# Fitting a minibinder to a flavin reductase

A histidine sits in a loop of the target, an actinomycete flavin reductase family protein, between a nearby tyrosine and phenylalanine. An 81-residue minibinder was modelled against this site and varied in successive trials. All structures and outcomes described here are plausible predictions from a structural model, unconfirmed by measurement.

Target sequence: MNHENGFISPAPAAEFRAAMAEVCTPISVVTTVEDGRPYGTTVSAFLSLSMTPPMVLVSLGKQSHLLEVMRRTSAFGLNVLATGQSEFALHFGTKAPDKFSGIDWSYECGSARLPGVAVWVAGTVDTFVEGGDHVLMLGNVAAADTTELAPLTYHAHAFGTHHRFAEAS

Starting binder: GVFDYVREFLRLNEEFERAGFKDEDLKARLYEALRKIGIAGGPEKTEEFLERLKKVLSNNEDPYPVFEELADDIDIDTDWR

Predicted structure:
Amino acid sequence: MNHENGFISPAPAAEFRAAMAEVCTPISVVTTVEDGRPYGTTVSAFLSLSMTPPMVLVSLGKQSHLLEVMRRTSAFGLNVLATGQSEFALHFGTKAPDKFSGIDWSYECGSARLPGVAVWVAGTVDTFVEGGDHVLMLGNVAAADTTELAPLTYHAHAFGTHHRFAEAS
Amino acid sequence: GVFDYVREFLRLNEEFERAGFKDEDLKARLYEALRKIGIAGGPEKTEEFLERLKKVLSNNEDPYPVFEELADDIDIDTDWR
């Protein structure tokens, strides 16, 4: 038996990055609140995990300050951005120490809700699972709220939105 | 803003990868995009990262690690991009 014939090398990083850039994603800001202070970071790696019970999954870098805080708070907010909110995506994609200054956020379900988002999902952390250079937060959903706003998307390093096919009125 | 140049660098680097890291026009455009990003970190950081980029490009290597270190140094999270 030849173990070398069963070994598959990891894909080159540049090829993997190029491939993932072609996957259109929604964009969120994931949040938590500790001692009245909100924390948040931009995340495109989130999904609906389970219906029974209702759960989400969020992928966070191992060095994420939000992850560090969230391990203590065990609470999350998932702010799915609306098409007009690309500035939130960029702003929360920085490491600035006071990202919420001047933002009219509200404390809801143990976390920070940003104004005007397309979707709000919030709840508590079920578990953290290691995955390469990231940690998966599996979250139990206690609140979910939707709007009629179109979602912000990211594709090929450009912001966009979902445009429904034309419908007869 | 600096994010326009970040996105430009990323688009160019994908094209550069498809060209096998050898296209001289793409090298020049990647250099200029990184220079514009580096301005956010000041002239000393710009010069440092451009010298490192020049070496990487001369070796026909992937410039992404140089960009990633610069982005981290100027507090830009590239994890979601």

The binder's first helix lay against that histidine, H157, while its C-terminal loop ran past target G93 and K95 toward T42, Y154 and F159. Each trial edited the parent sequence, meaning the best binder so far, and was compared with it. Edits were carried forward only when they improved the ranking.

## 1. W80F

The W80F variant ranked worse and was dropped. The binder's tryptophan had rested against target T42, L90, Y154 and F159, with its backbone hydrogen-bonded to S44. Phenylalanine gave no reliable binding pose, perhaps because a single ring covers too little of this broad, largely nonpolar patch.

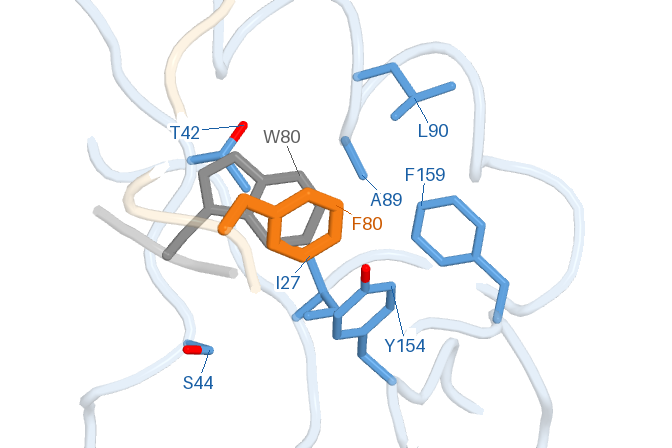
W80F near target T42, L90, Y154 and F159, with the old side chain gray, the new one orange and target residues blue. These views use one predicted model apiece and draw its polar contacts as dashes; only those that persist from model to model count as bonds in the text.

## 2. F21Y

F21Y left computed binding about the same. Binder F21 had packed against target A14, which the tyrosine only grazed, while binder W80 gained contact with target I27. The added hydroxyl offered no evident advantage, and F21 stayed.

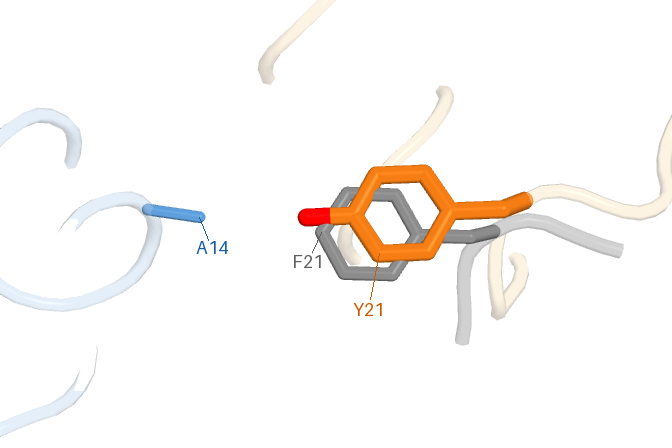
F21Y beside target A14.

## 3. E17T

E17T was expected to enhance affinity and entered the parent sequence. Both side chains, in the binder's first helix, touched target A14 and E15, but glutamate had also placed its negative charge near that of E15. Neutral threonine probably relieved the repulsion while preserving the packing. Elsewhere, binder W80 reached target I27, and binder D75 lost its backbone hydrogen bond to target K95.

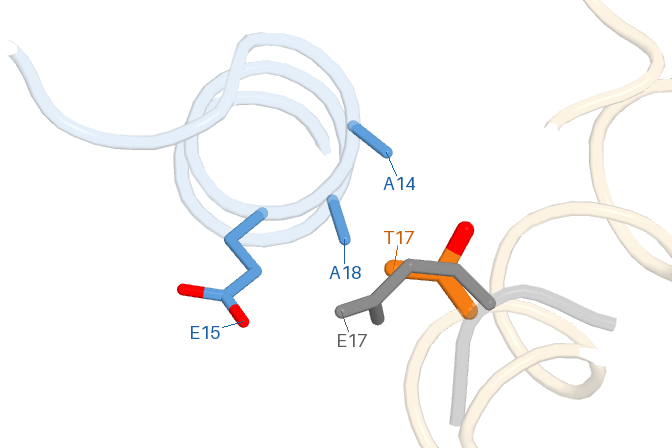
E17T with target A14, E15 and A18.

## 4. L10Q

With L10Q, computed binding went down sharply, so leucine remained. It had extended from the first helix onto target H157, whereas the glutamine variant could not be placed with confidence. A polar amide is probably a poor substitute for leucine's hydrocarbon surface against the histidine.

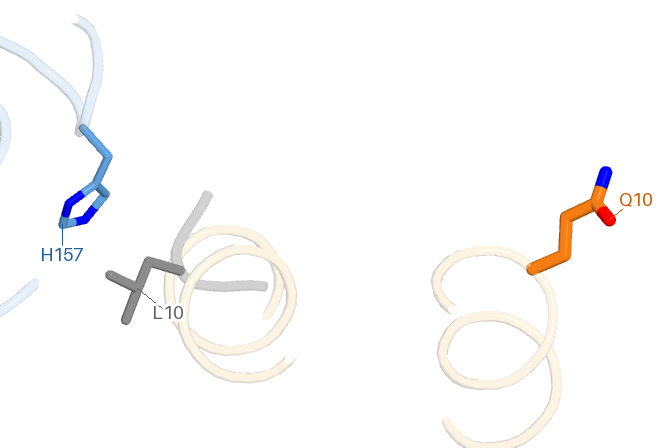
L10Q near target H157, with the variant laid onto the parent's pose.

## 5. D75T/I76N

The calculation strongly disfavored D75T/I76N, and neither edit was kept. In the binder's terminal loop, T75 only brushed the target, as D75 had. N76 turned a glancing contact with target G93 into a backbone hydrogen bond, but binder D77 lost its own bond to G93, and W80 its bonds to target S44. Gains elsewhere, including a hydrogen bond from binder D79 to target H134, did not compensate. The loop may have shifted unfavorably, though neither edit can be blamed individually.

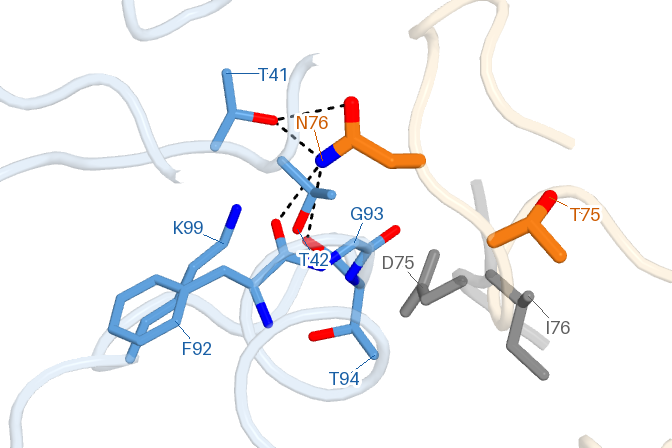
D75T/I76N near target F92, G93 and T94, with the old binder laid onto the new pose.

## 6. R81V

R81V was predicted to be harmless but brought no gain, so it was set aside. The binder's terminal arginine had hydrogen-bonded to the backbone of target M20 and V23 and, through its own backbone, to H134. Valine instead made a backbone hydrogen bond to target H157. Binder F3, R7 and D75 gained contacts with target T94, Y154 and K95, respectively, while binder W80 lost its bonds to target S44. These changes apparently balanced out.

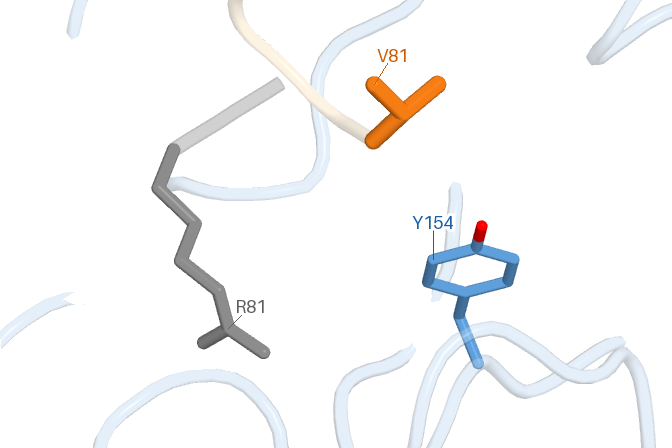
R81V near target Y154, with the old binder laid onto the new pose.

## 7. L10V

L10V ranked far worse and was discarded. No dependable pose remained to show what became of the packing against target H157. Valine is nonpolar but shorter than leucine and less suited to a helix. Together with L10Q, this suggested that the position needs suitable reach and shape as well as hydrophobicity.

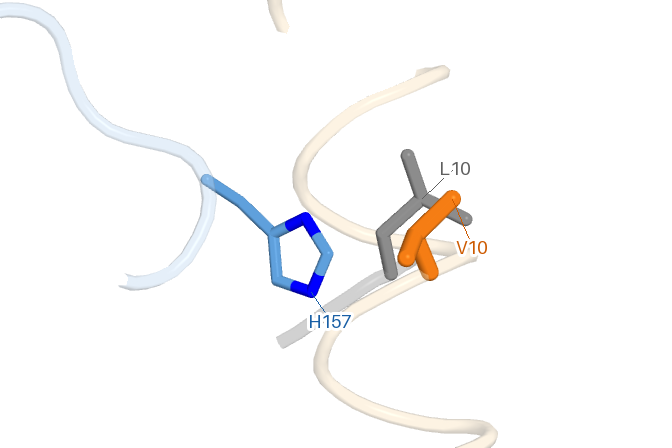
L10V beside target H157.

## 8. R7E/W80V

R7E/W80V was expected to reduce affinity greatly and was rejected. Binder R7 had lain against target H157 and hydrogen-bonded to its backbone, while W80 had covered a patch including target I27, L90, Y154 and F159. The variant's placement was uncertain. Losing the large ring, introducing an acid near H157, or both could have been responsible.

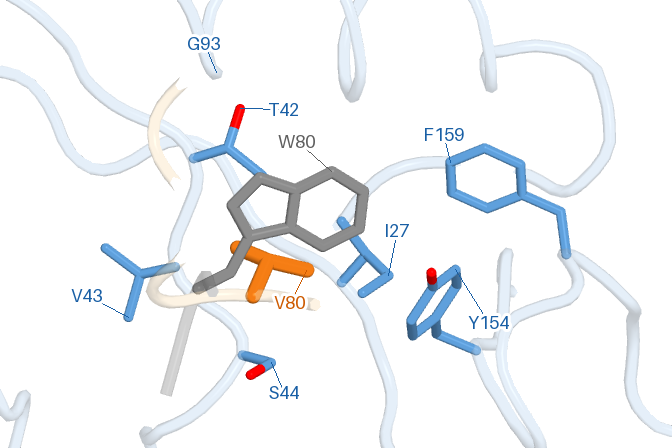
W80V among target I27, T42, S44, Y154 and F159.

## 9. R81L

Computed binding went up with R81L, which joined E17T in the parent sequence. Leucine traded arginine's contacts with target M20, V23 and H134 for a backbone hydrogen bond to H157. Valine had made the same trade, with the same gains and losses elsewhere, so the contacts do not explain why only leucine helped.

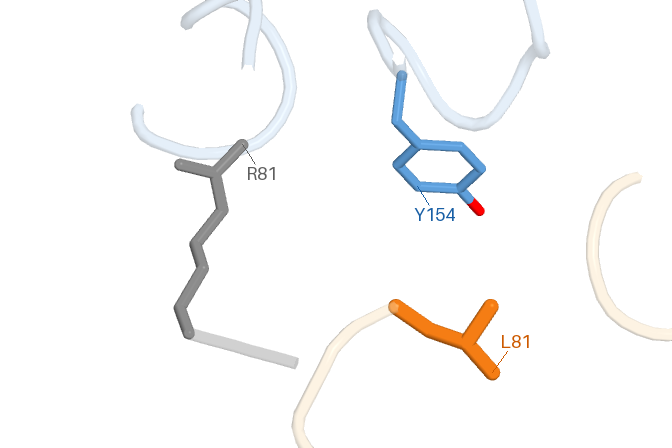
R81L near target Y154, with the old binder laid onto the new pose.

## 10. E14D

E14D was favored by the calculation and carried forward. In the first helix, glutamate had touched target A18 and H157 and hydrogen-bonded to the histidine, but lay close to the acidic target E22. Aspartate gave up the packing against H157 while keeping the hydrogen bond and the A18 contact. Being one carbon shorter, it probably eased the repulsion from E22.

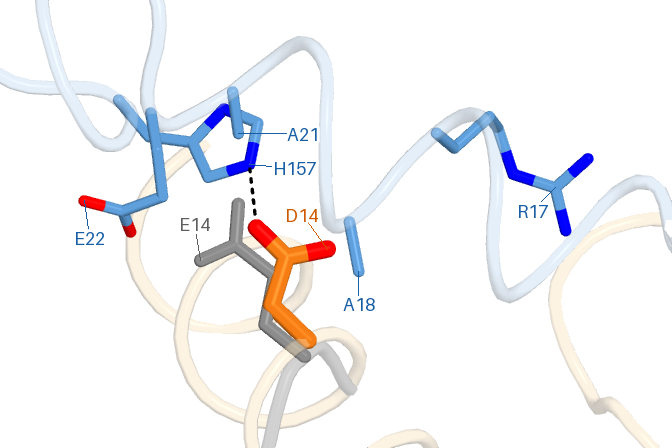
E14D with target A18, E22 and H157.

## 11. R7F/D75G

The R7F/D75G variant ranked better and became the parent sequence. Binder F7 kept arginine's contacts with target Y154, H157 and F159 and added L90, a setting well suited to an aromatic ring. Binder G75 lost aspartate's packing against target K95 but retained the backbone hydrogen bond, and binder D77 now leaned on that lysine. Better nonpolar packing, a more flexible loop or both may have helped, but the edits were not tested separately.

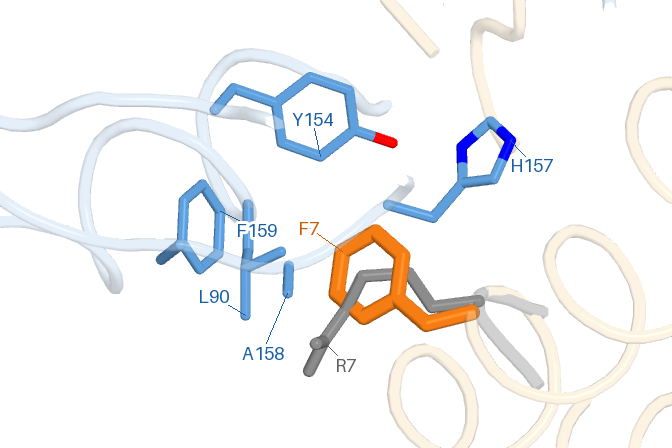
R7F among target L90, Y154, H157 and F159.

## 12. R11Y

R11Y was predicted to be very harmful, and arginine was retained. From the first helix, R11 had lain along target H157 and donated a hydrogen bond to its backbone. The variant had no trustworthy pose, possibly because a rigid ring cannot reproduce arginine's flexible reach and bonding geometry.

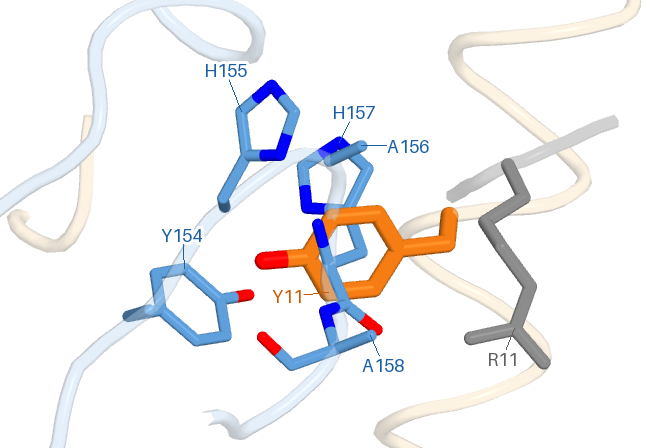
R11Y near target A156, H157 and A158, with the variant laid onto the parent's pose.

## 13. N13L/R52E

N13L/R52E made little difference to the ranking and was not adopted. Binder position 13 only skimmed target R17 with either side chain, and position 52, in the third helix, had no lasting target contact with either charge. Binder D62 lost contact with target A14 at no apparent cost.

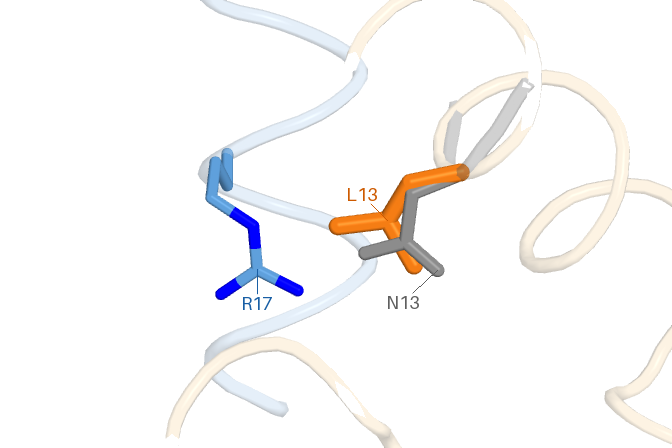
N13L beside target R17.

## 14. G20K/D23S

Computed binding held steady with G20K/D23S, leaving the parent sequence unchanged. Neither binder loop position engaged the target consistently before or after, which probably explains why the shift toward positive charge mattered so little.

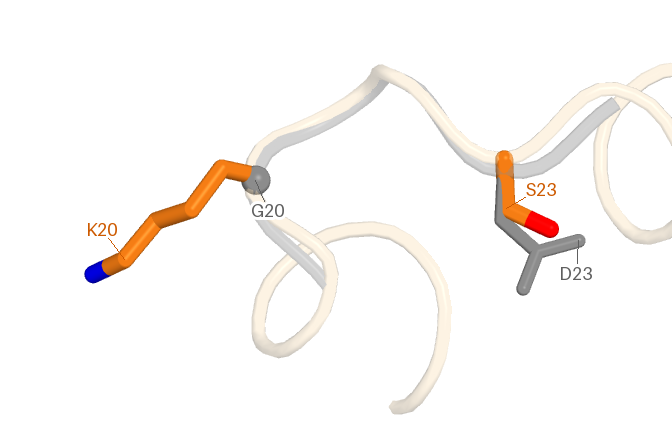
G20K/D23S, with no target residue close enough to be drawn.

## 15. R18K/E32N

R18K/E32N ranked level with the parent sequence and was left behind. Binder K18 formed a salt bridge with target E22, which arginine had scarcely reached, while position 32 in the second helix made no steady contact. A new salt bridge need not pay off, since pairing charges costs them some of their interactions with water.

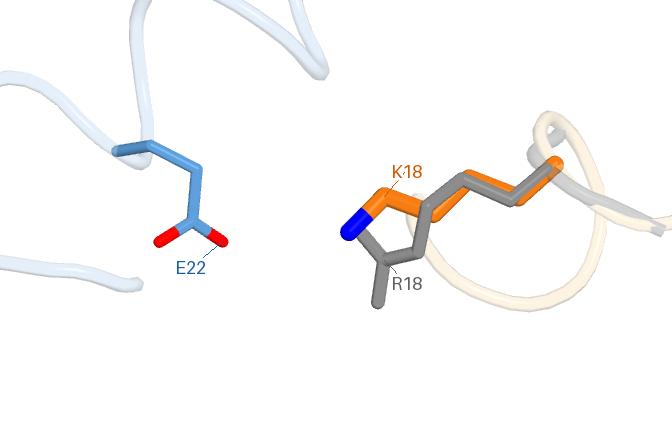
R18K beside target E22.

## 16. R11N/I76A

R11N/I76A sent computed binding far down and was discarded. Binder I76 had only grazed target G93, T94 and K95, whereas R11 had bonded to the backbone of target H157. No convincing pose emerged for the variant. Asparagine may be too short to make that bond, which would fit the result for R11Y, but a cost from I76A cannot be excluded.

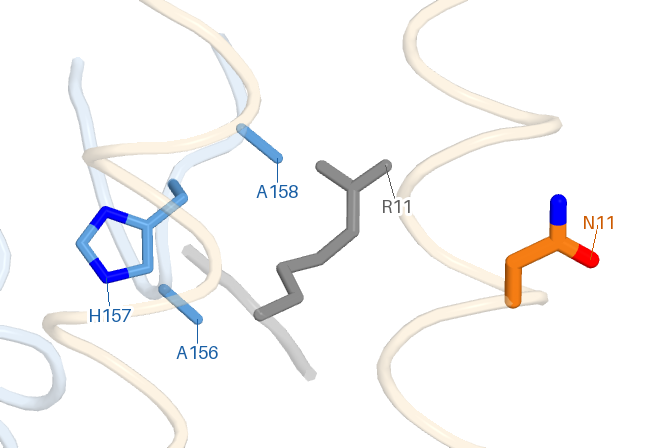
R11N near target A156, H157 and A158, with the variant laid onto the parent's pose.

## 17. D72W

The calculation was indifferent to D72W, so aspartate stayed. In the binder's fourth helix, a salt bridge to target K95 gave way to tryptophan packing against the same lysine, and binder D77 lost its contact there. Lysine offers both a charged tip and a hydrocarbon stem, so the two arrangements may be worth about the same.

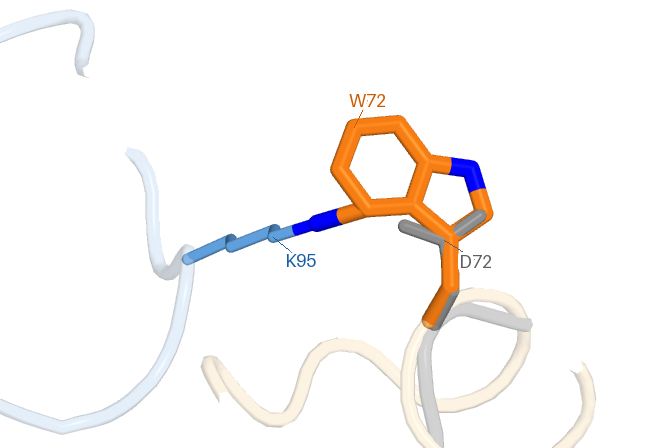
D72W beside target K95.

## 18. D77N

D77N was expected to leave affinity essentially unchanged and was not kept. Asparagine preserved the hydrogen bond to target T41 and the backbone bond to G93, but no longer rested against K95. Binder W80 regained a bond to target S44, while binder D79 lost one to target H134. The charge at position 77 thus appeared dispensable.

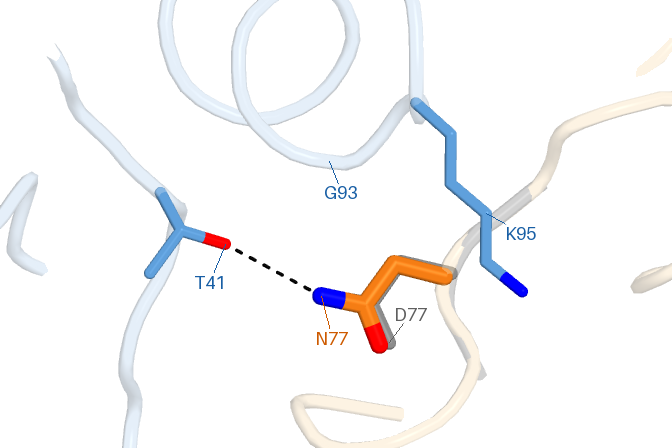
D77N with target T41, G93 and K95.

## What this target wants from a binder

The best design came from trial 11. It carried R7F/E14D/E17T/D75G/R81L, ranked far better than the start and had a confidently predicted interface.

Final binder: GVFDYVFEFLRLNDEFTRAGFKDEDLKARLYEALRKIGIAGGPEKTEEFLERLKKVLSNNEDPYPVFEELADDIGIDTDWL

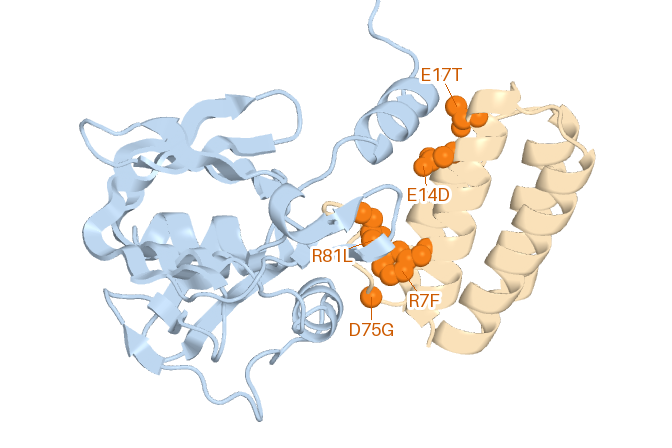
The final complex, with the target pale blue, the binder pale orange and side chains that differ from the start as orange spheres.

The predictions favor a first helix that surrounds target H157, with leucine at binder position 10 for packing and arginine at 11 to reach the backbone. The patch around target L90, Y154 and F159 suits tryptophan at binder position 80. Phenylalanine at 7 shares that patch, although it was favored only in company with glycine at 75. The terminal loop runs along target G93 and K95 through backbone hydrogen bonds, accepts aspartate or asparagine at 77, and did best ending in leucine.

Near target E15 and E22, the predictions favor neutral threonine at binder position 17 and the shorter aspartate at 14. They argue against long acidic side chains at those positions, a smaller residue at 80, a polar or shorter one at 10, replacing R11, and the paired loop edit D75T/I76N.